The starting design was a nanobody directed at a dihydrodiol dehydrogenase from Actinomycetes, or possibly one domain of that enzyme.

Target sequence: MKPVGEPITVANEFTEVVVQRVDTRNGSRLLITAPRTGQSISLDALEVEALTWQNPRTLAAMVGNSRAPLLPDEPEGRDDGLA

Starting nanobody: QVQLQESGGGLVQAGGSLRLSCAASERLSDFFVMGWFRQGPGKEREFAAAIELVVDITYYADSVKGRFTISRDNDKNTVYLQMNSLKPDDTAVYYCAADDNIDGVNVRRPKSYKYWGQGTQVTVSS

Folding the sequences together gives this model.
């Protein structure tokens, strides 16, 4: 994957988010990184478009429940014998 | 297919320095993140440092901030951990880890990493 353009920082007194467009062979994605927590996610065009259908109450609910996904993570087997 | 090989471990006096290397079998641009985890005697594996290779953001555990520096050399497909001002509590097996997934990861969590090296021992004597 390749970064395109300069990263954009969105910040206030509580948090910082770095946004970077990346190009993959399957199209453009928006890489969103929260450096203070180490959380990151990338969104494709459909996922970014889905945000435009949300309303301010939905976004406020997400911020009110921050640090957790609204739906639980699925169990995964990528914890490769560390136990 | 992906292989990670650590080197540079050993025995060092407290206050000393070591530089660990992690050579990858793939180009660093194939990964989203590479990091270092460590496991001391009788302890769980814990995060030490990581670098996001797309945006060049570095992360450190509070216990190593200011003493450890993570860096990379793309031409050698290698990530480094420079460890200064070493303490006996830094004694551990240090593991290199990498992942190519950019969806919903936390760079501080071992389960976010798909690929792991075999580990290199660092022993800090008083």
């Amino acid at each position: 994957m390749k970064p395109v353009g300069e990263p954009i920082t969105v910040a206030n007194e509580f948090t910082e988010v770095v946004v970077q467009r990346v190009d993959t062979r399957n199209g453009s994605r928006l890489l969103i990184t929260a450096p203070r927590t180490g959380q990151s996610i990338s969104l494709d065009a459909l996922e970014v478009e889905a945000l435009t259908w949300q309303n301010p109450r939905t976004l406020a609910a997400m911020v009110g429940n921050s640090r957790a996904p609204l739906l639980p993570d699925e169990p995964e087997g990528r914890d490769d014998g560390l136990a | 297919q992906v292989q990670l090989q650590e080197s540079g471990g050993g025995l060092v006096q407290a206050g000393g320095s070591l530089r660990l290397s992690c050579a990858a079998s793939e180009r660093l641009s194939d990964f989203f993140v590479m990091g270092w985890f460590r496991q001391g005697p009788g302890k769980e594996r814990e995060f030490a440092a990581a670098i996001e290779l797309v945006v060049d953001i570095t992360y450190y555990a509070d216990s190593v901030k200011g003493r450890f520096t993570i860096s990379r050399d793309n031409d050698k497909n290698t990530v480094y951990l420079q460890m200064n001002s070493l303490k006996p509590d830094d004694t551990a097996v240090y593991y290199c880890a990498a992942d190519d997934n950019i969806d919903g990861v936390n760079v501080r969590r071992p389960k976010s990493y798909k690929y792991w090296g075999q580990g290199t021992q660092v022993t800090v004597s008083s």

Numbering runs sequentially along each chain, not by an antibody scheme. Every structure and outcome here came from a prediction model, and none from the bench.

The nanobody sat with CDR3 along a target strand, its residues 102 to 107 making backbone hydrogen bonds to Ser42, Ser40 and Gly38. Its Asp103 formed a salt bridge with the target's Arg29. CDR2 covered a neighboring patch that included Val18, Gln20, Thr33 and Pro35, while Phe32 of CDR1 rested on Leu31 and Ser40. From here on, mutated positions are always the binder's, and the residues they contact are the target's.

## Mutant 1: N106D+S112P

Asn106 had hydrogen-bonded to Gln39 and the backbone of Thr37, while Ser112 had no regular partner. The mutant was predicted to bind worse, and the model could not place it reliably. Aspartate lacks asparagine's side-chain hydrogen-bond donor and proline restricts the backbone, so either could have been responsible.

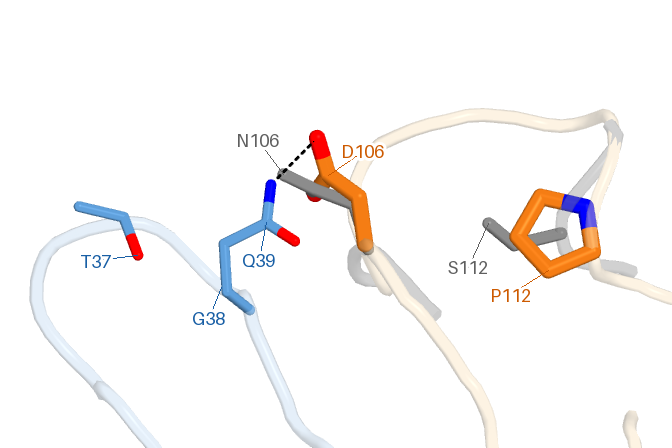
N106D+S112P is shown with target Thr37, Gly38 and Gln39, with old side chains in gray, new ones in orange and target residues in blue. Each close-up shows one of several predicted models, with close polar atoms joined by dashes; the text goes by what most predictions agree on, which may be fewer bonds.

## Mutant 2: D103E+S112D

Asp103 had paired with Arg29 and hydrogen-bonded to Ser42; Ser112 stood clear of the target. The calculation favored this mutant, which became the current lead. Yet Glu103 only grazed Arg29, Ile41 and Ser42, and Asp112 found no partner, so the contacts did not explain the gain.

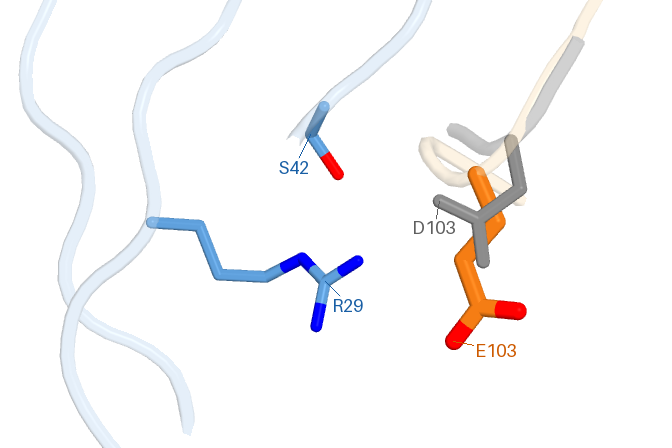
D103E is shown with target Arg29 and Ser42.

## Mutant 3: V55L+I57P

Val55 had rested on Gln20, and Ile57 on Val18 and Pro35. Together the mutations were predicted to weaken binding. Leu55 added Pro3, but Pro57 fell out of contact, and the binder's Glu52 and Asn106 lost hydrogen bonds to Thr33 and Thr37. Proline may have distorted CDR2 while removing a useful hydrophobic side chain.

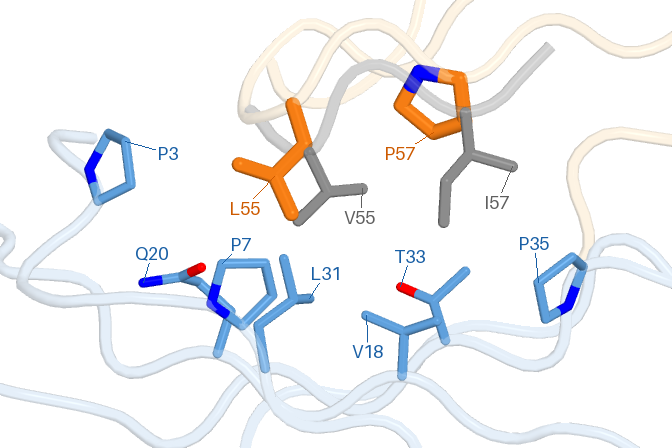
V55L+I57P is shown with target residues including Val18, Gln20 and Pro35.

## Mutant 4: Y59K+R108F

Tyr59 had lain against Pro35 and Gly38, and Arg108 had skimmed the turn from Arg36 to Gly38. The result was far inferior by the score, with no dependable docking arrangement. Lysine would be a poor substitute for a flat ring over proline, although the phenylalanine could also have done harm.

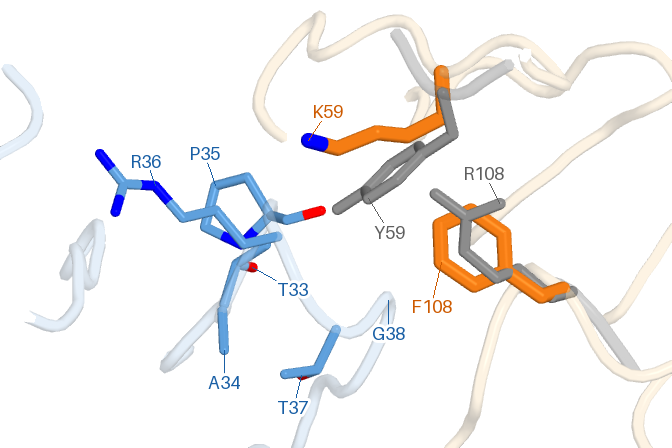
Y59K+R108F is shown with the target stretch from Thr33 to Gly38.

## Mutant 5: E52D+P110Q

In the current lead, Glu52 lay against Thr33 and hydrogen-bonded to it and to Ser40, while Pro110 had no consistent contact. The pair was computed to be favorable and was carried forward. Asp52 only brushed Thr33 and Gln110 stayed away, but the binder's Glu103 gained a salt bridge to Arg29, and its Val105 another hydrogen bond to Ser40. A shorter acid, or the removal of a proline, may have let CDR3 settle.

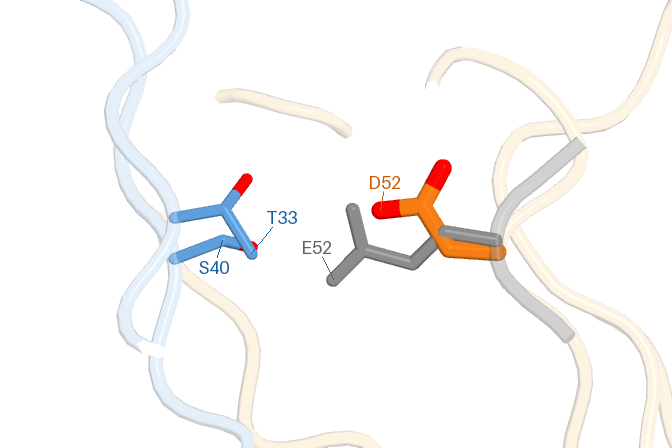
E52D is shown with target Thr33 and Ser40.

## Mutant 6: I57D+G104Y

Ile57 had covered Val18 and Pro35, and Gly104 had made slight contact with Ser40 and Ile41. This mutant was strongly disfavored by the calculation. Tyr104 lay on Ile41 and hydrogen-bonded to Gln39, but Asp57 disengaged, and the salt bridge to Arg29 disappeared. Putting a charge beside a nonpolar patch was a plausible cause.

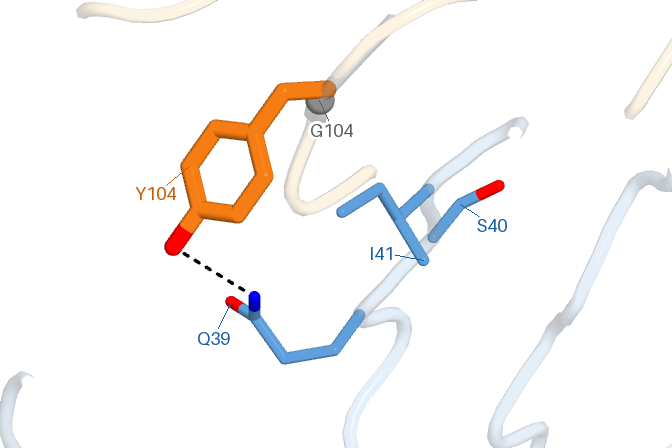
G104Y is shown with target Gln39, Ser40 and Ile41.

## Mutant 7: Y59L+I102V+E103V

Tyr59 had contacted Pro35 and Gly38, Ile102 had touched Met1 and hydrogen-bonded to Ser42, and Glu103 had paired with Arg29. The triple mutant was predicted to bind much worse. Leu59 kept only Pro35, Val102 reached Leu31 but lost the bonds to Ser42, and Val103 could form no salt bridge. The polar anchoring of CDR3 probably mattered, though the losses could not be separated.

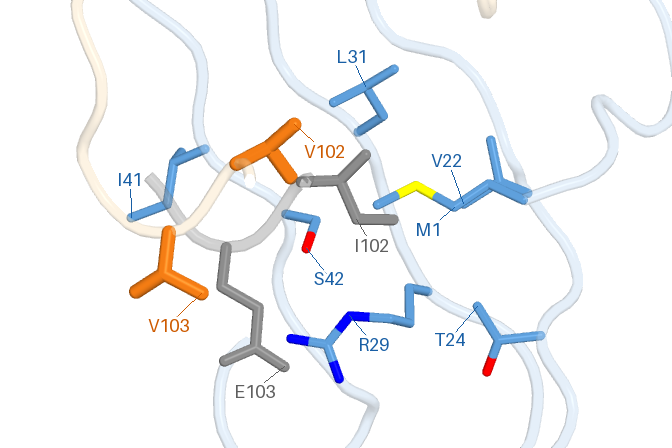
I102V+E103V is shown with target residues including Met1, Arg29, Leu31 and Ser42.

## Mutant 8: I102M+N106R

Ile102 had sat against Met1 and Ser42, and Asn106 had linked Thr37 and Gln39. The combination was computed to be unfavorable. Met102 spread onto Val22 and Leu31 but kept only part of the hydrogen bonding to Ser42, while Arg106 held Gln39 and let go of Thr37. The wider hydrophobic contact apparently did not repay those losses.

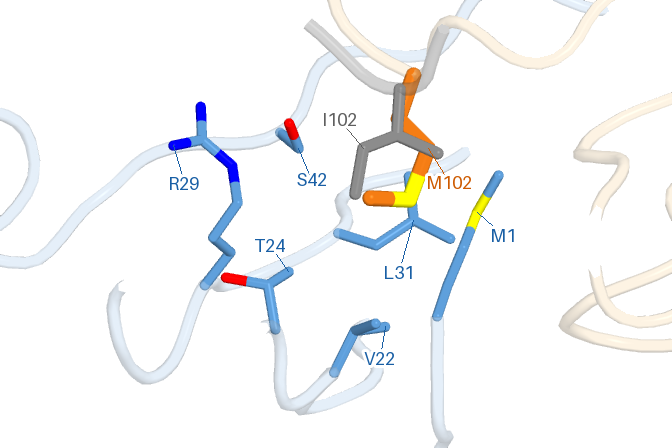
I102M is shown with target residues including Met1, Val22, Leu31 and Ser42.

## Mutant 9: D99E+V105F

Asp99 had no lasting contact, and Val105 had bonded to Ser40 through its backbone. This mutant was superior by the score and took over as the current lead. Phe105 kept the same bonds and Glu99 remained off the target, while the salt bridge to Arg29 and some of the binder's Phe32 contacts vanished. The contacts offered no explanation; an effect on the loop's own shape was possible.

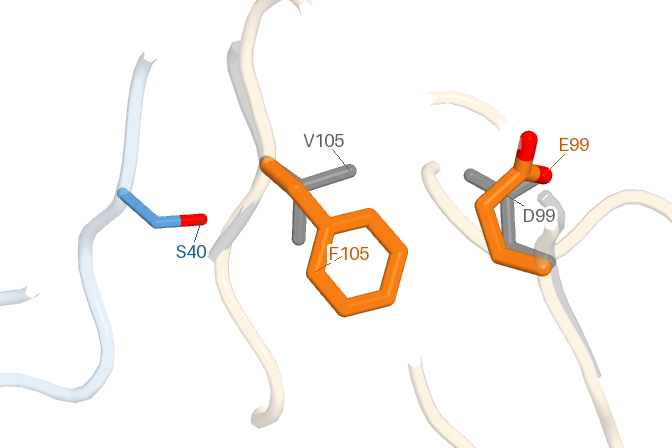
D99E+V105F is shown with target Ser40.

## Mutant 10: F31Y+F32T

In CDR1, Phe31 had just reached Met1, and Phe32 had rested on Leu31. Binding was predicted to weaken. Tyr31 behaved much like its predecessor, whereas Thr32 lost Leu31 and only grazed Met1. Threonine was probably too small and polar to cover the leucine.

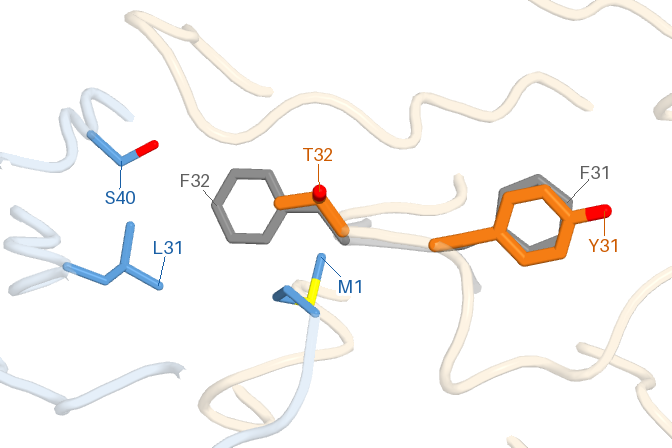
F31Y+F32T is shown with target Met1, Leu31 and Ser40.

## Mutant 11: V54T+R108Q

Val54 had nestled against Met1 and Leu31, and Arg108 had lightly touched Thr37. The calculation disfavored the pair. Both new residues kept those partners, although the binder's Val55 lost Val18. Threonine has valine's shape but replaces a methyl with a hydroxyl, which may have suited this greasy spot less well; losing the arginine could also have counted.

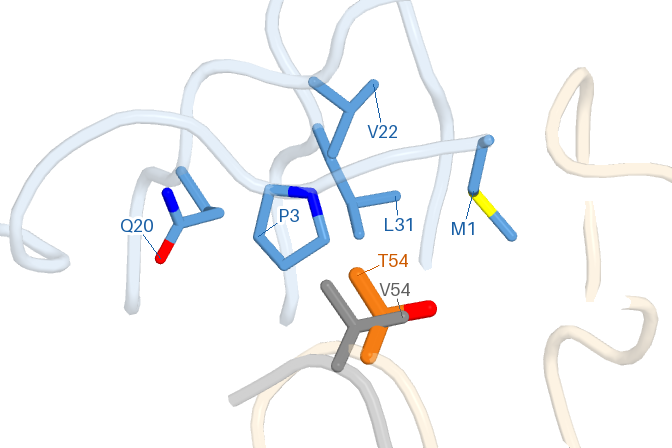
V54T is shown with target residues including Met1 and Leu31.

## Mutant 12: F105D+R109K

Phe105 had held Ser40 through its backbone, and Arg109 had brushed Gln39. This mutant proved inferior by the score. Asp105 kept the backbone pairing but lost the additional bond to Ser40, and Lys109 drifted away. Aspartate generally favors strand geometry less than phenylalanine does, which may have loosened the segment.

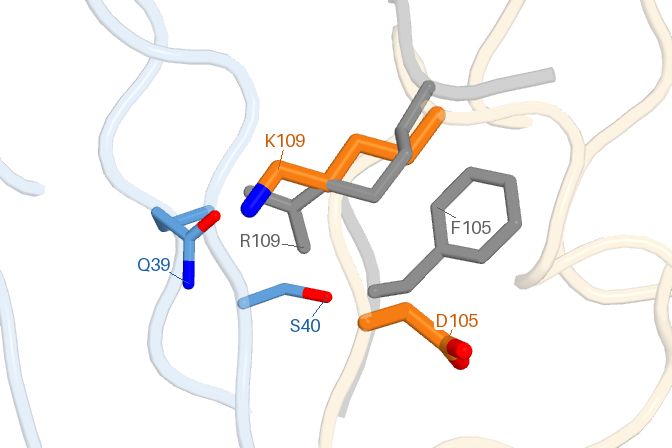
F105D+R109K is shown with target Gln39 and Ser40.

## Mutant 13: S29G+F105Y

Ser29 had made glancing contact with Met1, and Phe105 was again bonded to Ser40. The mutant was predicted to bind worse. Gly29 still grazed Met1, and Tyr105, like Asp105, retained only the backbone pairing. Position 105 may prefer a wholly nonpolar side chain, though glycine could also have made CDR1 floppier.

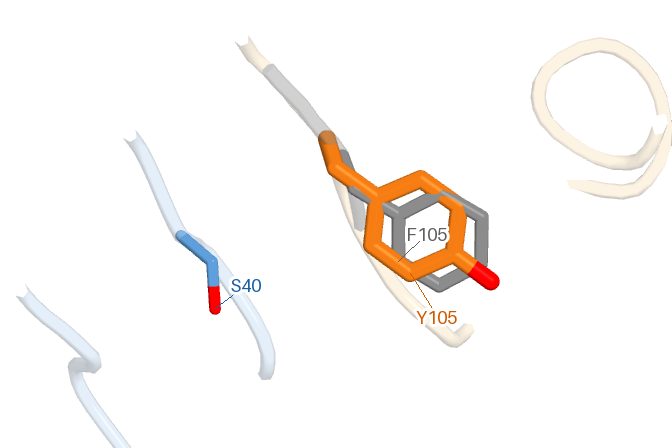
F105Y is shown with target Ser40.

## Mutant 14: V55L+E103D+G104L

Val55 had touched Val18 and Gln20, while Glu103 and Gly104 had only marginal contacts, around Arg29 and Ser40 to Ser42. These mutations were predicted to strengthen binding, and the mutant became the current lead. Leu55 extended to Thr33, Leu104 rested on Ile41, and the restored Asp103 made a salt bridge to Arg29 and a backbone bond to Ser42. All were plausible contributors. The return of V55L in a favored mutant also pointed toward proline as the trouble in mutant 3.

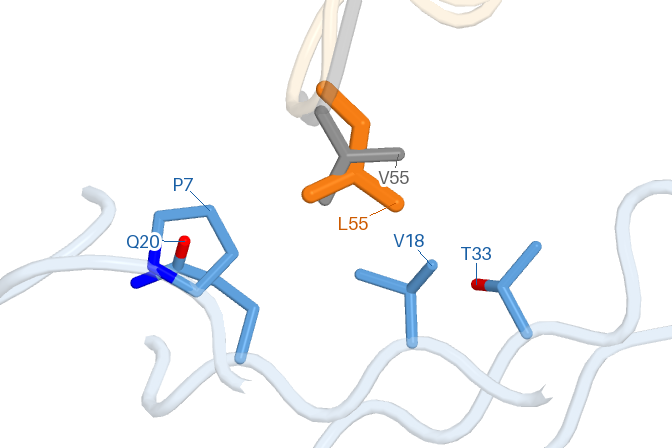
V55L is shown with target Pro7, Val18, Gln20 and Thr33.

## Mutant 15: V54I+V107A+R109Y

Val54 had contacted Met1 and Leu31, Val107 had lain against Gly38 and paired with its backbone, and Arg109 had skimmed Gln39. The score was essentially unchanged, so the current lead stayed. Ile54 traded Leu31 for Pro3, Ala107 kept the backbone bond without the packing, and Tyr109 had no steady partner. Either the changes were each mild or their effects canceled.

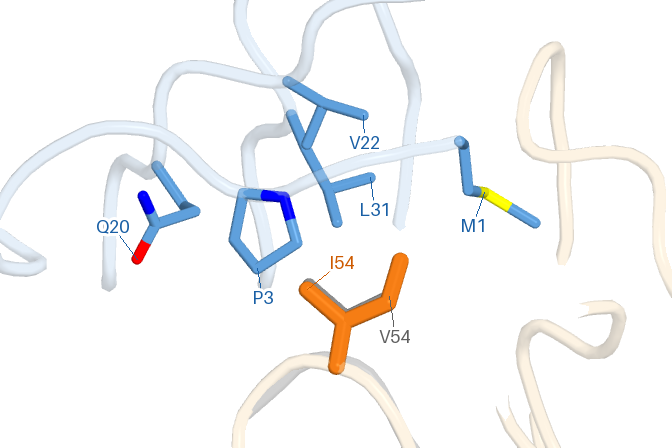
V54I is shown with target residues including Met1, Pro3 and Leu31.

## Mutant 16: D52I+R109Q

Asp52 had only brushed Thr33, as Arg109 had Gln39. The pair was computed to be highly unfavorable. Ile52 remained marginal and Gln109 lost touch, but CDR2 contacts shifted: the binder's Leu55 left Val18 and Thr33 for Leu31, and its Ile57 left Pro35. Position 52 may therefore help to seat the loop despite touching little itself.

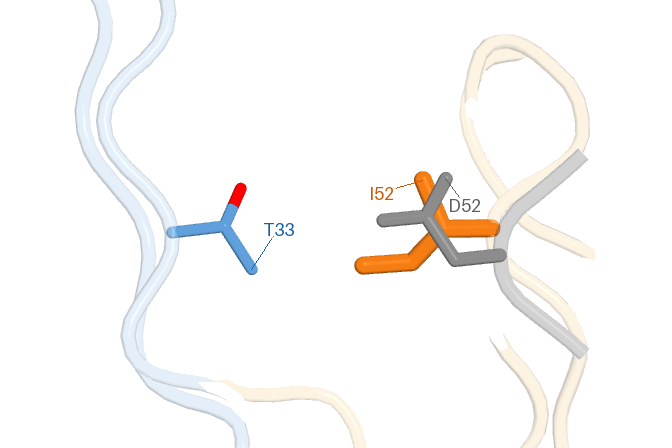
D52I is shown with target Thr33.

## Mutant 17: I102N+R108W

Ile102 had contacted Met1 and bonded to Ser42, while Arg108 hovered near Arg36 and Thr37. The calculation disfavored this mutant. Asn102 still touched Met1, added Leu31 and hydrogen-bonded to Ser42, and Trp108 bonded to the Thr37 backbone. The contacts alone did not account for the decline, though burying an amide among nonpolar residues may have been costly.

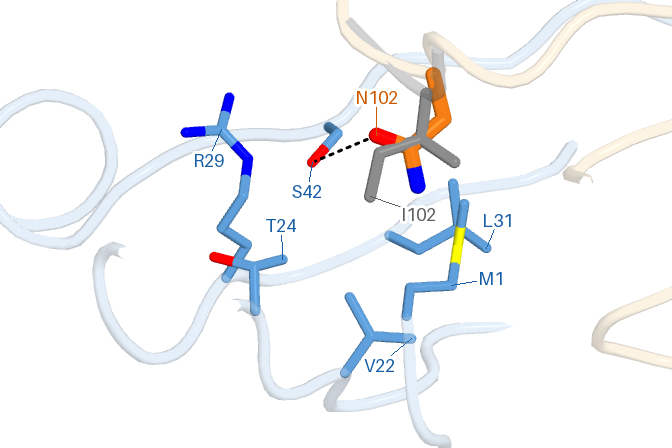
I102N is shown with target residues including Met1, Leu31 and Ser42.

## Mutant 18: F32W+R108N

Phe32 had rested on Met1 and Leu31, with Arg108 still at the edge of Arg36 and Thr37. Binding was predicted to weaken sharply. Trp32 added Ser40 and Asn108 bonded to the Thr37 backbone, but the binder's Phe105 lost a hydrogen bond to Ser40. The larger ring may have crowded the strand pairing, or the arginine may have mattered more than its contacts suggested.

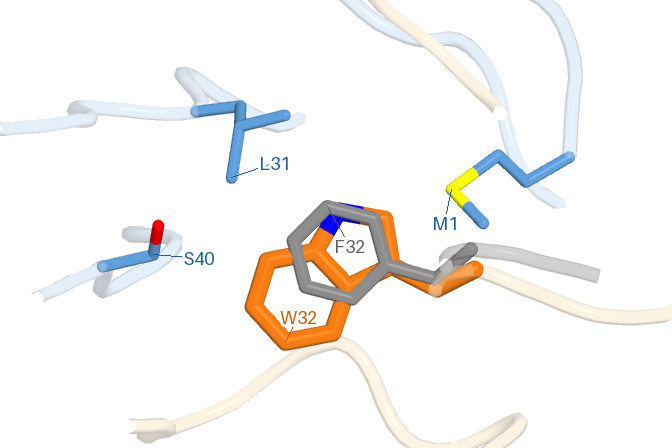
F32W is shown with target Met1, Leu31 and Ser40.

## The resulting design

The best design overall was mutant 14, carrying E52D+V55L+D99E+G104L+V105F+P110Q+S112D, with position 103 back at its original aspartate. It was predicted to bind far better than the start, and its interface was modeled with confidence.

Final nanobody: QVQLQESGGGLVQAGGSLRLSCAASERLSDFFVMGWFRQGPGKEREFAAAIDLVLDITYYADSVKGRFTISRDNDKNTVYLQMNSLKPDDTAVYYCAAEDNIDLFNVRRQKDYKYWGQGTQVTVSS

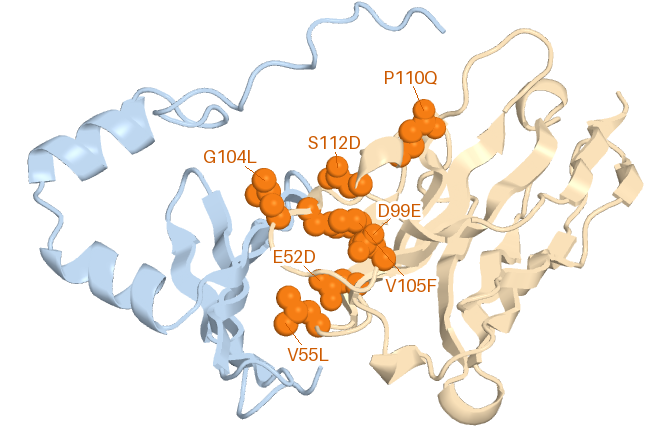
The whole final complex is shown with the target in pale blue, the binder in pale orange and side chains that differ from the start as orange spheres.

What, then, did this target want? Because mutations came in groups, single-position preferences remained inferences. The predictions favored a CDR3 whose backbone paired with the target's Gly38, Ser40 and Ser42. Along it, they favored isoleucine at 102 beside Met1, an acid at 103 facing Arg29, leucine at 104 on Ile41, phenylalanine at 105, and asparagine at 106 linking Thr37 and Gln39.

Beside that strand, they favored nonpolar cover from the binder: Phe32 and Val54 over the target's Met1 and Leu31, Leu55 over Val18, Gln20 and Thr33, and Ile57 and Tyr59 over Pro35. A short acid suited position 52.

The predictions argued against polar or charged replacements at those nonpolar positions, proline at 57, isoleucine at 52 and tryptophan at 32. Every mutant that replaced the binder's Arg108 was also disfavored, although its contacts were slight. Added contacts often failed to help when they came with disturbed strand pairing or a loosened CDR2.